The binder covers a surface formed by two stretches of its target, a putative haloacid dehalogenase-like hydrolase from metagenomes. Each stretch mixes loop with helix, and aromatic side chains lie among polar and charged ones.

Target sequence: MKFCFDIDGTICSQKPDNQAAYNEAKPFKDVIKEINRLYKDGHTIIFLTARGSTTGIDWKDFTTEQLRKWGVKYHELHFGKPNADVFIDDKARTLEDAIDLSSRNYRIL

The starting design is an 80-residue minibinder: SLAYIRMFERFGRQVRELMKLANPKTREKLADYLDFIELMLDLLRKDAGAGARFRNTIERFRAQVERMIPEVRAEIRAAQ

Computed backbone of the complex, before any changes:
Amino acid sequence: MKFCFDIDGTICSQKPDNQAAYNEAKPFKDVIKEINRLYKDGHTIIFLTARGSTTGIDWKDFTTEQLRKWGVKYHELHFGKPNADVFIDDKARTLEDAIDLSSRNYRIL
Amino acid sequence: SLAYIRMFERFGRQVRELMKLANPKTREKLADYLDFIELMLDLLRKDAGAGARFRNTIERFRAQVERMIPEVRAEIRAAQ
Repeated sequence: MKFCFDIDGTICSQKPDNQAAYNEAKPFKDVIKEINRLYKDGHTIIFLTARGSTTGIDWKDFTTEQLRKWGVKYHELHFGKPNADVFIDDKARTLEDAIDLSSRNYRIL
Repeated sequence: SLAYIRMFERFGRQVRELMKLANPKTREKLADYLDFIELMLDLLRKDAGAGARFRNTIERFRAQVERMIPEVRAEIRAAQ
């Protein structure tokens, strides 16, 4: 299968209401382990992030190095996700649902 | 190098000052600038080659901050 993951709040901690920085993001090691298992099982792993979408700041080099430091295995990293409070999509799933998808297709059952 | 470190330290002080006065939406934008500043400071302090390796990214960011600061100051004045 082809999985598209967010970064902030999904594979690492998200900045709080203050000025917490991407440099303070803590990787969710259990989530990264499951992503790496999906990768090893032959699934395609894609990241799509809103980093820099409001400001135009180029986060590519930093984010690439951060993912490498965290040991995340993936095929593609994309920028340009709109910055939004809520995403509504018929293919959107929680991390719990995505972990279950590693062995079978997701379902509403 | 030291020159980039001092530049990012100056930008950090300026952005933090603006965050005290900015509206909530502008403060969120400034927080993204501050995130980049702090990450580049960490990289530059830990790796002597980071300045050369990220030179183009740093110079684009310098231009962005130099444009952004006077725009935010004008926004703050207009709101007073």

All structures and binding effects here are computed, not measured. Each mutant is built on the best design so far, called the baseline, and compared with it. Edited residues belong to the binder, and the partners they touch belong to the target.

Problem: In the binder's third helix, Phe54 rests on target Asp61, Arg60 forms a salt bridge with Asp58, and Phe61 leans on Ile57. Would F54I, R60E and F61W hurt the predicted grip?

Solution: Yes, it weakens, and the baseline stays. The mutant has no reliable placement on the target. Putting an acid opposite target Asp58 may be one cause.

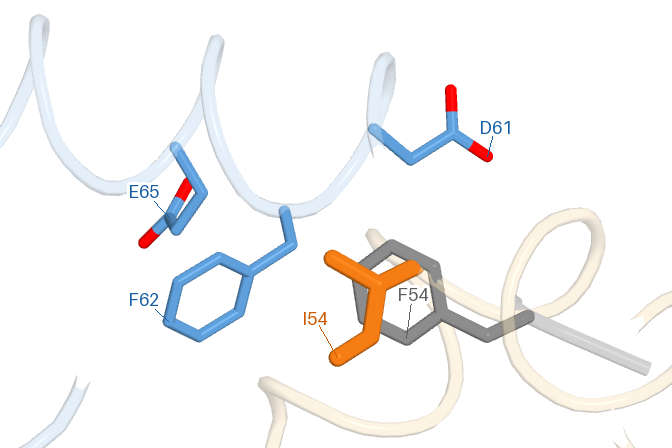
F54I near target Asp61, Phe62 and Glu65, with the old side chain gray, the new one orange and target residues blue. Throughout, dashed lines are the polar contacts of just the one model drawn; the text counts only contacts that most of the models share.

Problem: In the second helix, Asp32 pairs with target Lys15 and touches Thr55, while Glu38 grazes Ala21. Do D32N and E38Q raise predicted binding?

Solution: They don't; it is about flat, so neither is kept. Asn32 still touches target Thr55 but loses the salt bridge, and Gln38 has no lasting partner. That bridge seems to contribute little.

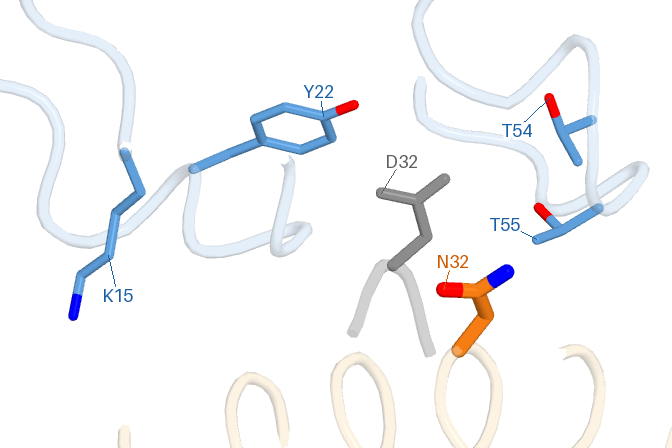
D32N with target Lys15, Tyr22, Thr54 and Thr55.

Problem: Met19, in the first helix, makes no lasting contact, while Phe36, in the second, lies against target Ile57 and Trp59. Might M19H with F36L be expected to bind more poorly?

Solution: Yes, poorer binding is expected, and both are dropped. The pose is uncertain. Leucine may cover this hydrophobic patch less well than a ring, though His19 could also disturb the fold.

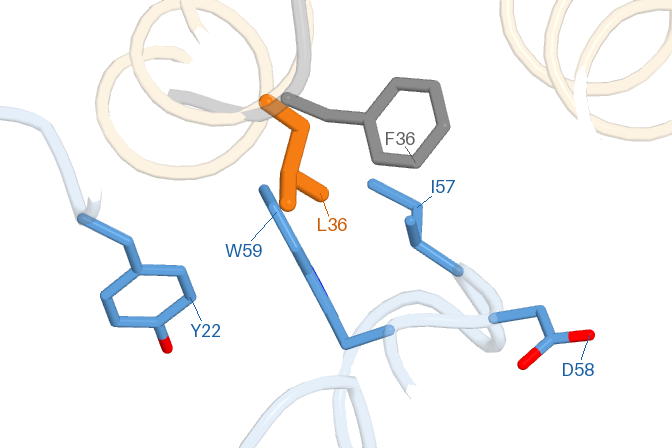
F36L laid onto the baseline's pose, near target Tyr22, Ile57 and Trp59.

Problem: Binder Phe36 sits on target Ile57 and Trp59, Arg60 pairs with Asp58, and Gln64 hydrogen-bonds to the backbone of Thr55 and Gly56. Does predicted binding survive F36V, R60Y and Q64Y intact?

Solution: No, it weakens, and the baseline stands. No dependable pose emerges. The edits remove a ring, a charge and an amide together, and any of those losses could matter.

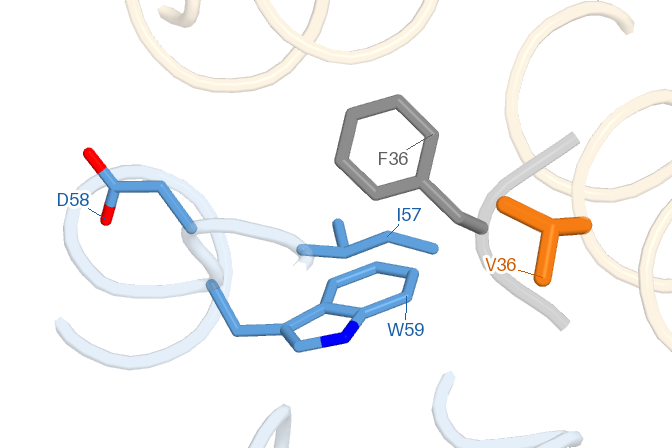
F36V with target Ile57, Asp58 and Trp59.

Problem: Binder Tyr33 touches target Thr55 and Ile57, Glu38 brushes Ala21, and Thr57 hydrogen-bonds to Asp61. Would Y33F, E38H and T57R loosen the modelled grip?

Solution: No, it holds roughly steady, and the edits are set aside. Phe33 keeps the same partners, suggesting the hydroxyl is dispensable, and His38 settles on nothing. Arg57 forms a salt bridge with target Asp61, but binder Arg60 loses its own with Asp58, so gains and losses may cancel.

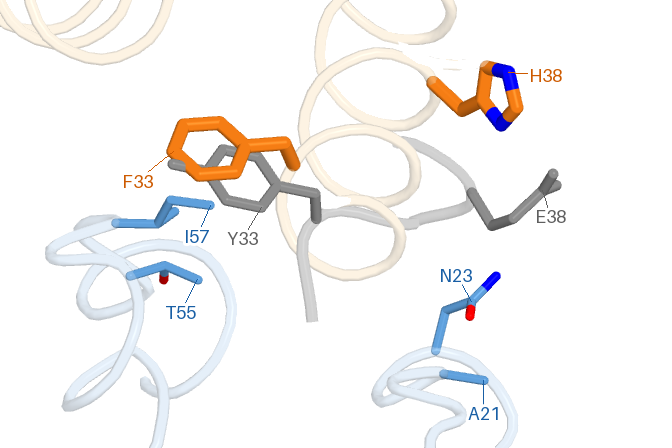
Y33F and E38H with target Ala21, Asn23, Thr55 and Ile57.

Problem: Binder Asp35 pairs with target Lys15 and bonds to the backbone of Ala21. Leu39 nestles among Tyr22, Asn23, Trp59 and Phe62, and Phe54 touches Asp61. Do D35L, L39F and F54W raise predicted binding?

Solution: They don't; it is about level, and none is kept. The tie is doubtful because the mutant's pose is unreliable, leaving no contacts to explain it.

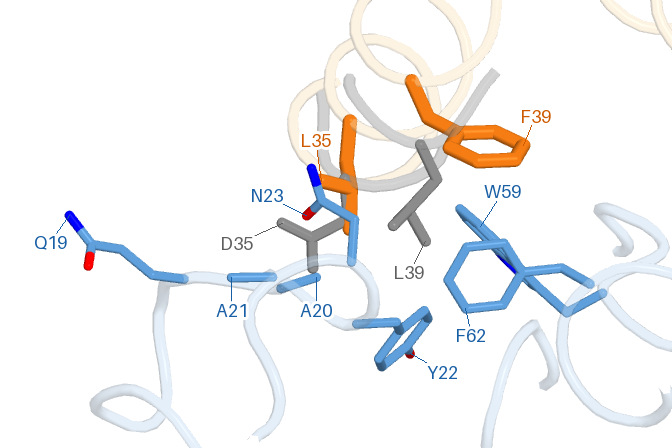
D35L and L39F with target Ala21, Tyr22, Asn23, Trp59 and Phe62.

Problem: Binder Glu38 skims target Ala21, and Leu39 meets Tyr22, Asn23, Trp59 and Phe62. Might E38L with L39Y be expected to bind more poorly?

Solution: Yes, it should, so the baseline is unchanged. The placement is uncertain. Tyrosine may fit badly among those neighbors, but the earlier tie with Phe39 argues against blaming bulk alone.

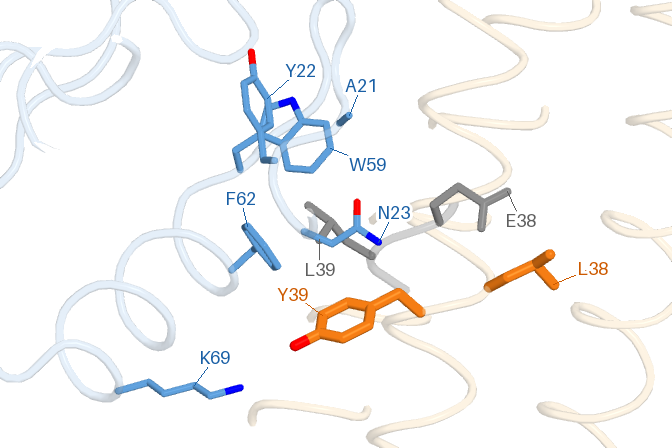
L39Y and E38L with target Ala21, Tyr22, Asn23, Trp59 and Phe62.

Problem: Binder Asp32 meets target Lys15 and Thr55, and Phe36 covers Ile57 and Trp59. Does predicted binding survive D32E and F36Y intact?

Solution: Yes, and it improves greatly, making this the new baseline. Glu32 gives up target Lys15, hydrogen-bonds to Thr55 and Trp59, and lies against Ala20 and Ile57. Tyr36 keeps the old ring's partners and adds Phe62, while binder Glu28 now touches target Asn18. Glutamate's extra carbon plausibly brings its carboxylate within reach of both donors, though either edit could drive the gain.

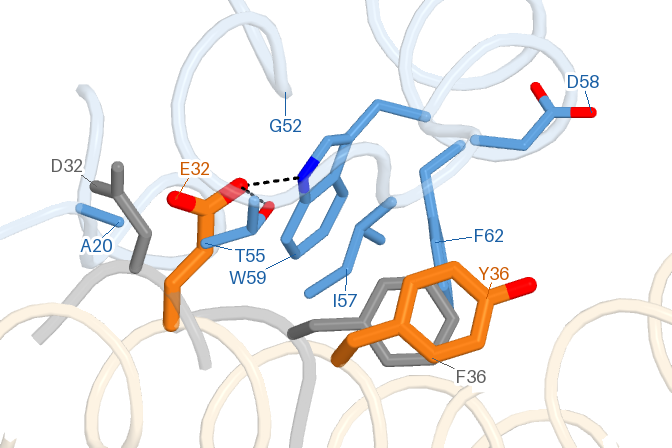
D32E and F36Y with target Ala20, Thr55, Ile57, Trp59 and Phe62.

Problem: Binder Glu28 rests on target Asn18, and Glu32 bonds to Thr55 and Trp59. Would E28I and E32N hurt the predicted grip?

Solution: Yes, it weakens, and both glutamates stay. Ile28 only grazes target Asp17. Asn32 bonds to the backbone of Ala20 and still touches Thr55, but loses both earlier hydrogen bonds, probably because it is too short.

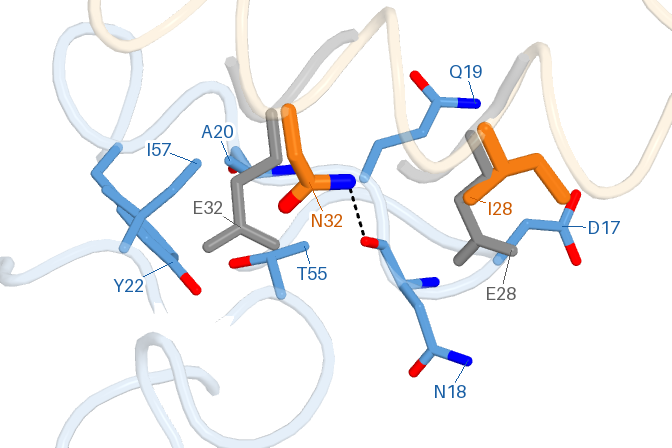
E32N and E28I with target Asp17, Asn18, Ala20 and Thr55.

Problem: Besides its hydrogen bonds, binder Glu32 lies against target Ala20, Thr55, Ile57 and Trp59. Does E32L alone raise predicted binding?

Solution: It doesn't; it lowers it, and is discarded. The binder shifts, Leu32 merely brushes target Asn18 and Thr54, and binder Asp35 loses its bond to Ala21. Leucine cannot accept hydrogen bonds, which suggests that the glutamate's polar tip helps fix the pose.

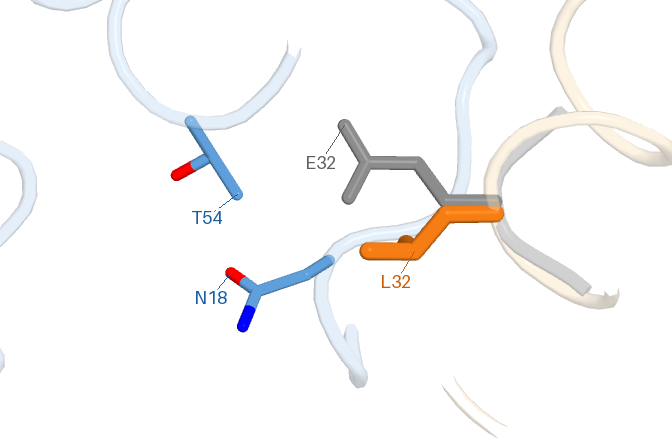
E32L near target Asn18 and Thr54, with the old binder laid onto the new pose.

Problem: Binder Tyr36 spans target Ile57, Trp59 and Phe62, while Leu39 touches Asn23, Trp59 and Phe62. Might Y36T with L39F be expected to bind more poorly?

Solution: Yes, far poorer binding is expected, and neither is kept. The pose cannot be trusted. Losing the ring at 36 is a likely cause, as the mutants with leucine or valine there also fare worse, though always alongside other edits.

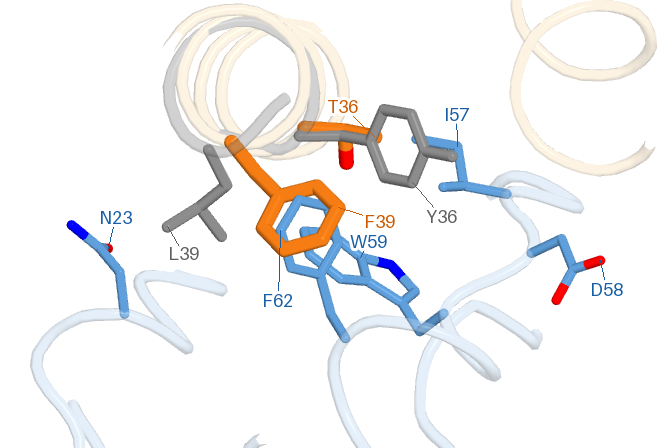
L39F and Y36T laid onto the baseline's pose, near target Asn23, Ile57, Trp59 and Phe62.

Problem: Binder Gln64 bonds to the backbone of target Thr55 and touches Ile57. Does predicted binding survive Q64M intact?

Solution: No, it weakens sharply, so glutamine stays. This one edit leaves the binder without a dependable placement. Methionine is similar in length but lacks the amide, pointing to the backbone hydrogen bond as an anchor.

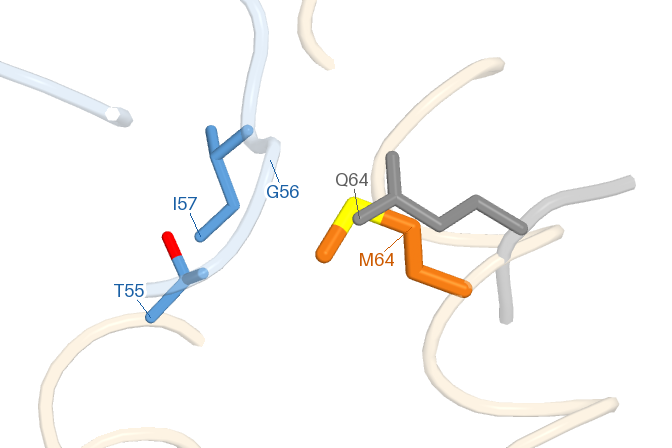
Q64M with target Thr55, Gly56 and Ile57.

Problem: Binder Leu39 contacts target Asn23, Trp59 and Phe62, while Val65, in the third helix, has no regular partner. Would L39S and V65A hurt the predicted grip?

Solution: No, they improve it, and both join the baseline. Ser39 still touches target Asn23 and Phe62 but leaves Trp59, and Ala65 stays out of contact. A small polar side chain may suit the space beside Asn23, but the contacts offer no clear explanation.

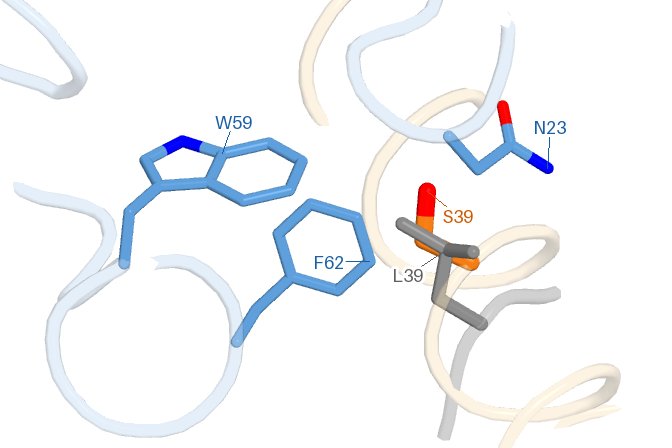
L39S with target Asn23, Trp59 and Phe62.

Problem: Ala31, in the second helix, has no lasting contact, while binder Thr57 touches target Asp58 and hydrogen-bonds to Asp61. Do A31K and T57H raise predicted binding?

Solution: They don't; they lower it greatly, and are dropped. Lys31 just skims target Asn18. His57 touches both aspartates without the hydrogen bond, and binder Asp35 loses its bond to Ala21. Those lost polar links may account for the decline.

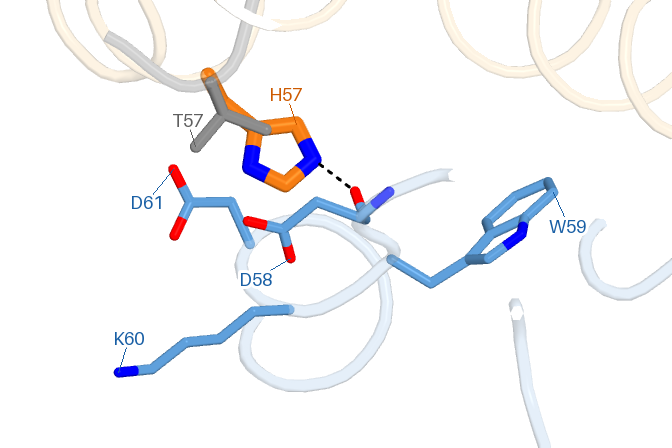
T57H with target Asp58, Trp59, Lys60 and Asp61.

Problem: Binder Glu32 bonds to target Thr55 and Trp59, and Tyr33 lies on Thr55 and Ile57. Might E32A with Y33Q be expected to bind more poorly?

Solution: Yes, much more poorly, so the baseline holds. The binder moves, Ala32 retains only target Thr55, and Gln33 hardly reaches Ile57. New contacts appear elsewhere, but apparently cannot replace the carboxylate and the ring.

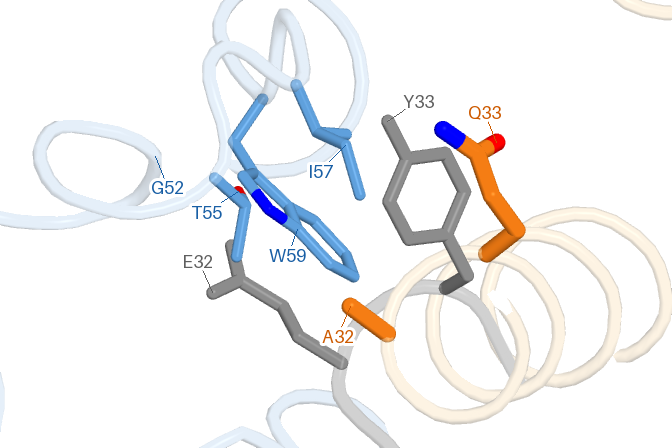
E32A and Y33Q with target Gly52, Thr55, Ile57 and Trp59.

Problem: Binder Asp35 touches target Ala20 and bonds to the backbone of Ala21, Tyr36 covers Ile57 and Trp59, and Gln64 bonds to the backbone of Thr55. Does predicted binding survive D35W, Y36R and Q64L intact?

Solution: No, it falls steeply, and nothing carries forward. No credible pose is found. Given Q64M, losing the amide could be enough, so little can be concluded about the other edits.

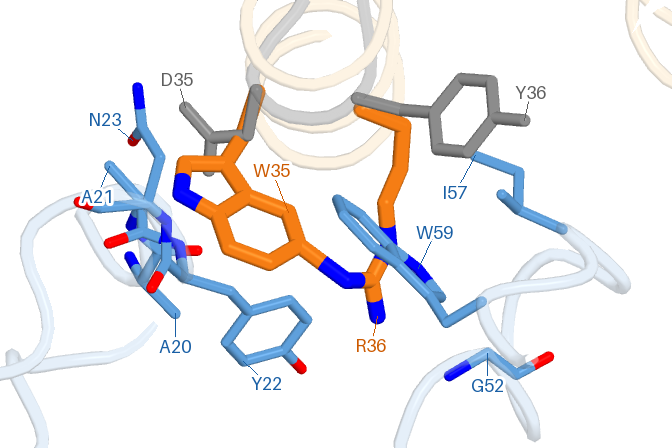
D35W and Y36R laid onto the baseline's pose, near target Ala20, Ala21, Ile57 and Trp59.

Problem: Binder Glu28 touches target Asn18, and Tyr33 rests on Thr55 and Ile57. Would E28Q and Y33L loosen the modelled grip?

Solution: Yes, they weaken it, and are left behind. Gln28 only brushes target Gln19, while Leu33 keeps Ile57 but loses Thr55. Since Phe33 touches both, a ring probably spans this spot better, though the edit at 28 may share the cost.

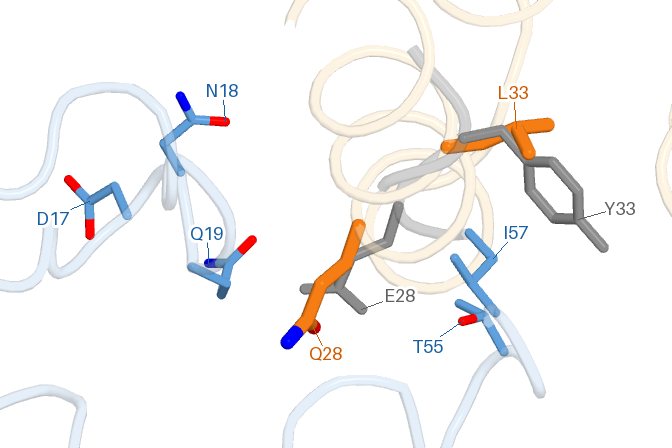
Y33L and E28Q with target Asn18, Gln19, Thr55 and Ile57.

Problem: Binder Asp35 sits against target Ala20 and Ala21, bonding to the latter's backbone. Does D35N raise predicted binding?

Solution: It does, and it enters the baseline. Asn35 bonds to the backbone of target Tyr22 instead and extends its packing to Tyr22 and Trp59. Binder Ser39 also gains hydrogen bonds to Asn23 and regains Trp59. A neutral amide can both donate and accept hydrogen bonds, and is probably easier than a carboxylate to tuck beside these rings.

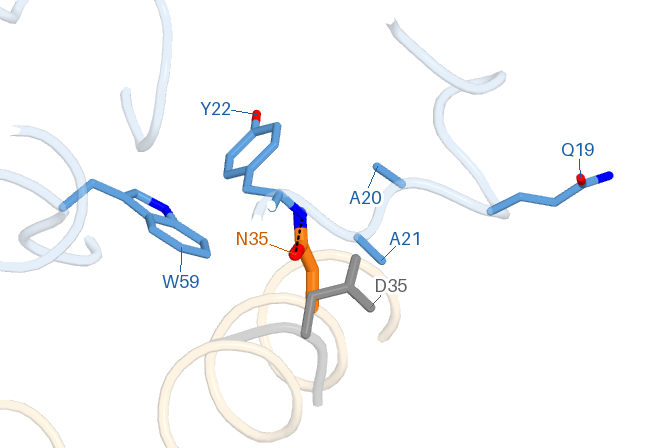
D35N with target Ala20, Ala21, Tyr22 and Trp59.

Problem: In the second helix, Lys29 grazes target Thr55 and Glu38 grazes Asn23, while Met68, in the third, has no regular partner. Might K29I, E38L and M68R be expected to weaken binding?

Solution: No; the mutant should bind better, and all three are kept. Leu38 settles on target Ala21, Ile29 lightly touches Thr54 and Thr55, and Arg68 makes no lasting contact. The new hydrophobic contact may help, but E38L also appears in the poorer mutant with L39Y and is never tried alone.

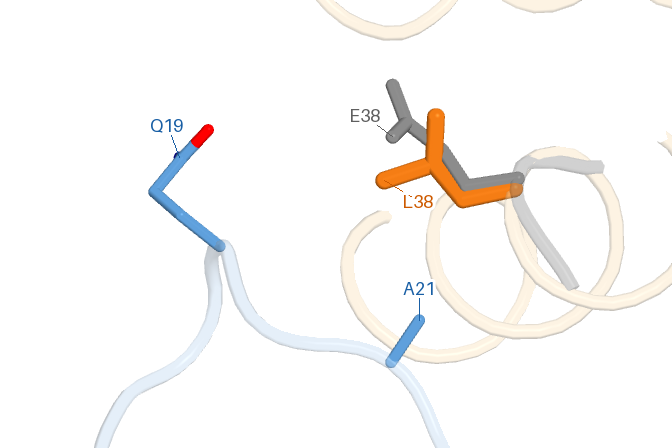
E38L with target Gln19 and Ala21.

That mutant is the best design overall. It carries K29I, D32E, D35N, F36Y, E38L, L39S, V65A and M68R, has a confidently modelled interface, and is predicted to bind far better than the starting design.

Final sequence: SLAYIRMFERFGRQVRELMKLANPKTREILAEYLNYILSMLDLLRKDAGAGARFRNTIERFRAQAERRIPEVRAEIRAAQ

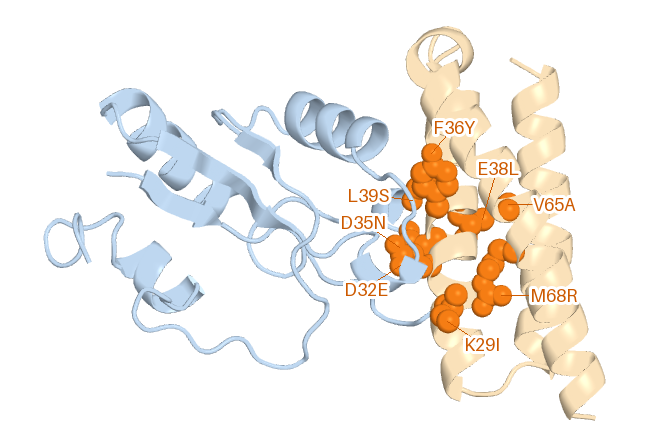
The final complex, with the target pale blue, the binder pale orange and side chains that differ from the start as orange spheres.

The predictions favor a binder that covers target Ile57 and Trp59 with aromatic rings and pins their surroundings with hydrogen bonds. On the second helix, that means rings at 33 and 36, and a glutamate at 32 to reach target Thr55 and Trp59. Asparagine at 35 and serine at 39 suit the target's Tyr22 and Asn23, with leucine at 38 a plausible cover for Ala21. On the third helix, the favored design keeps Gln64 against the backbone of target Thr55, Thr57 against Asp61, and Arg60 opposite Asp58.

The clearest changes to avoid, each predicted to weaken binding by itself, are swapping Glu32 or Gln64 for a hydrophobic side chain. Shortening 32 or removing the rings at 33 and 36 also looks costly, although that evidence comes from combined edits.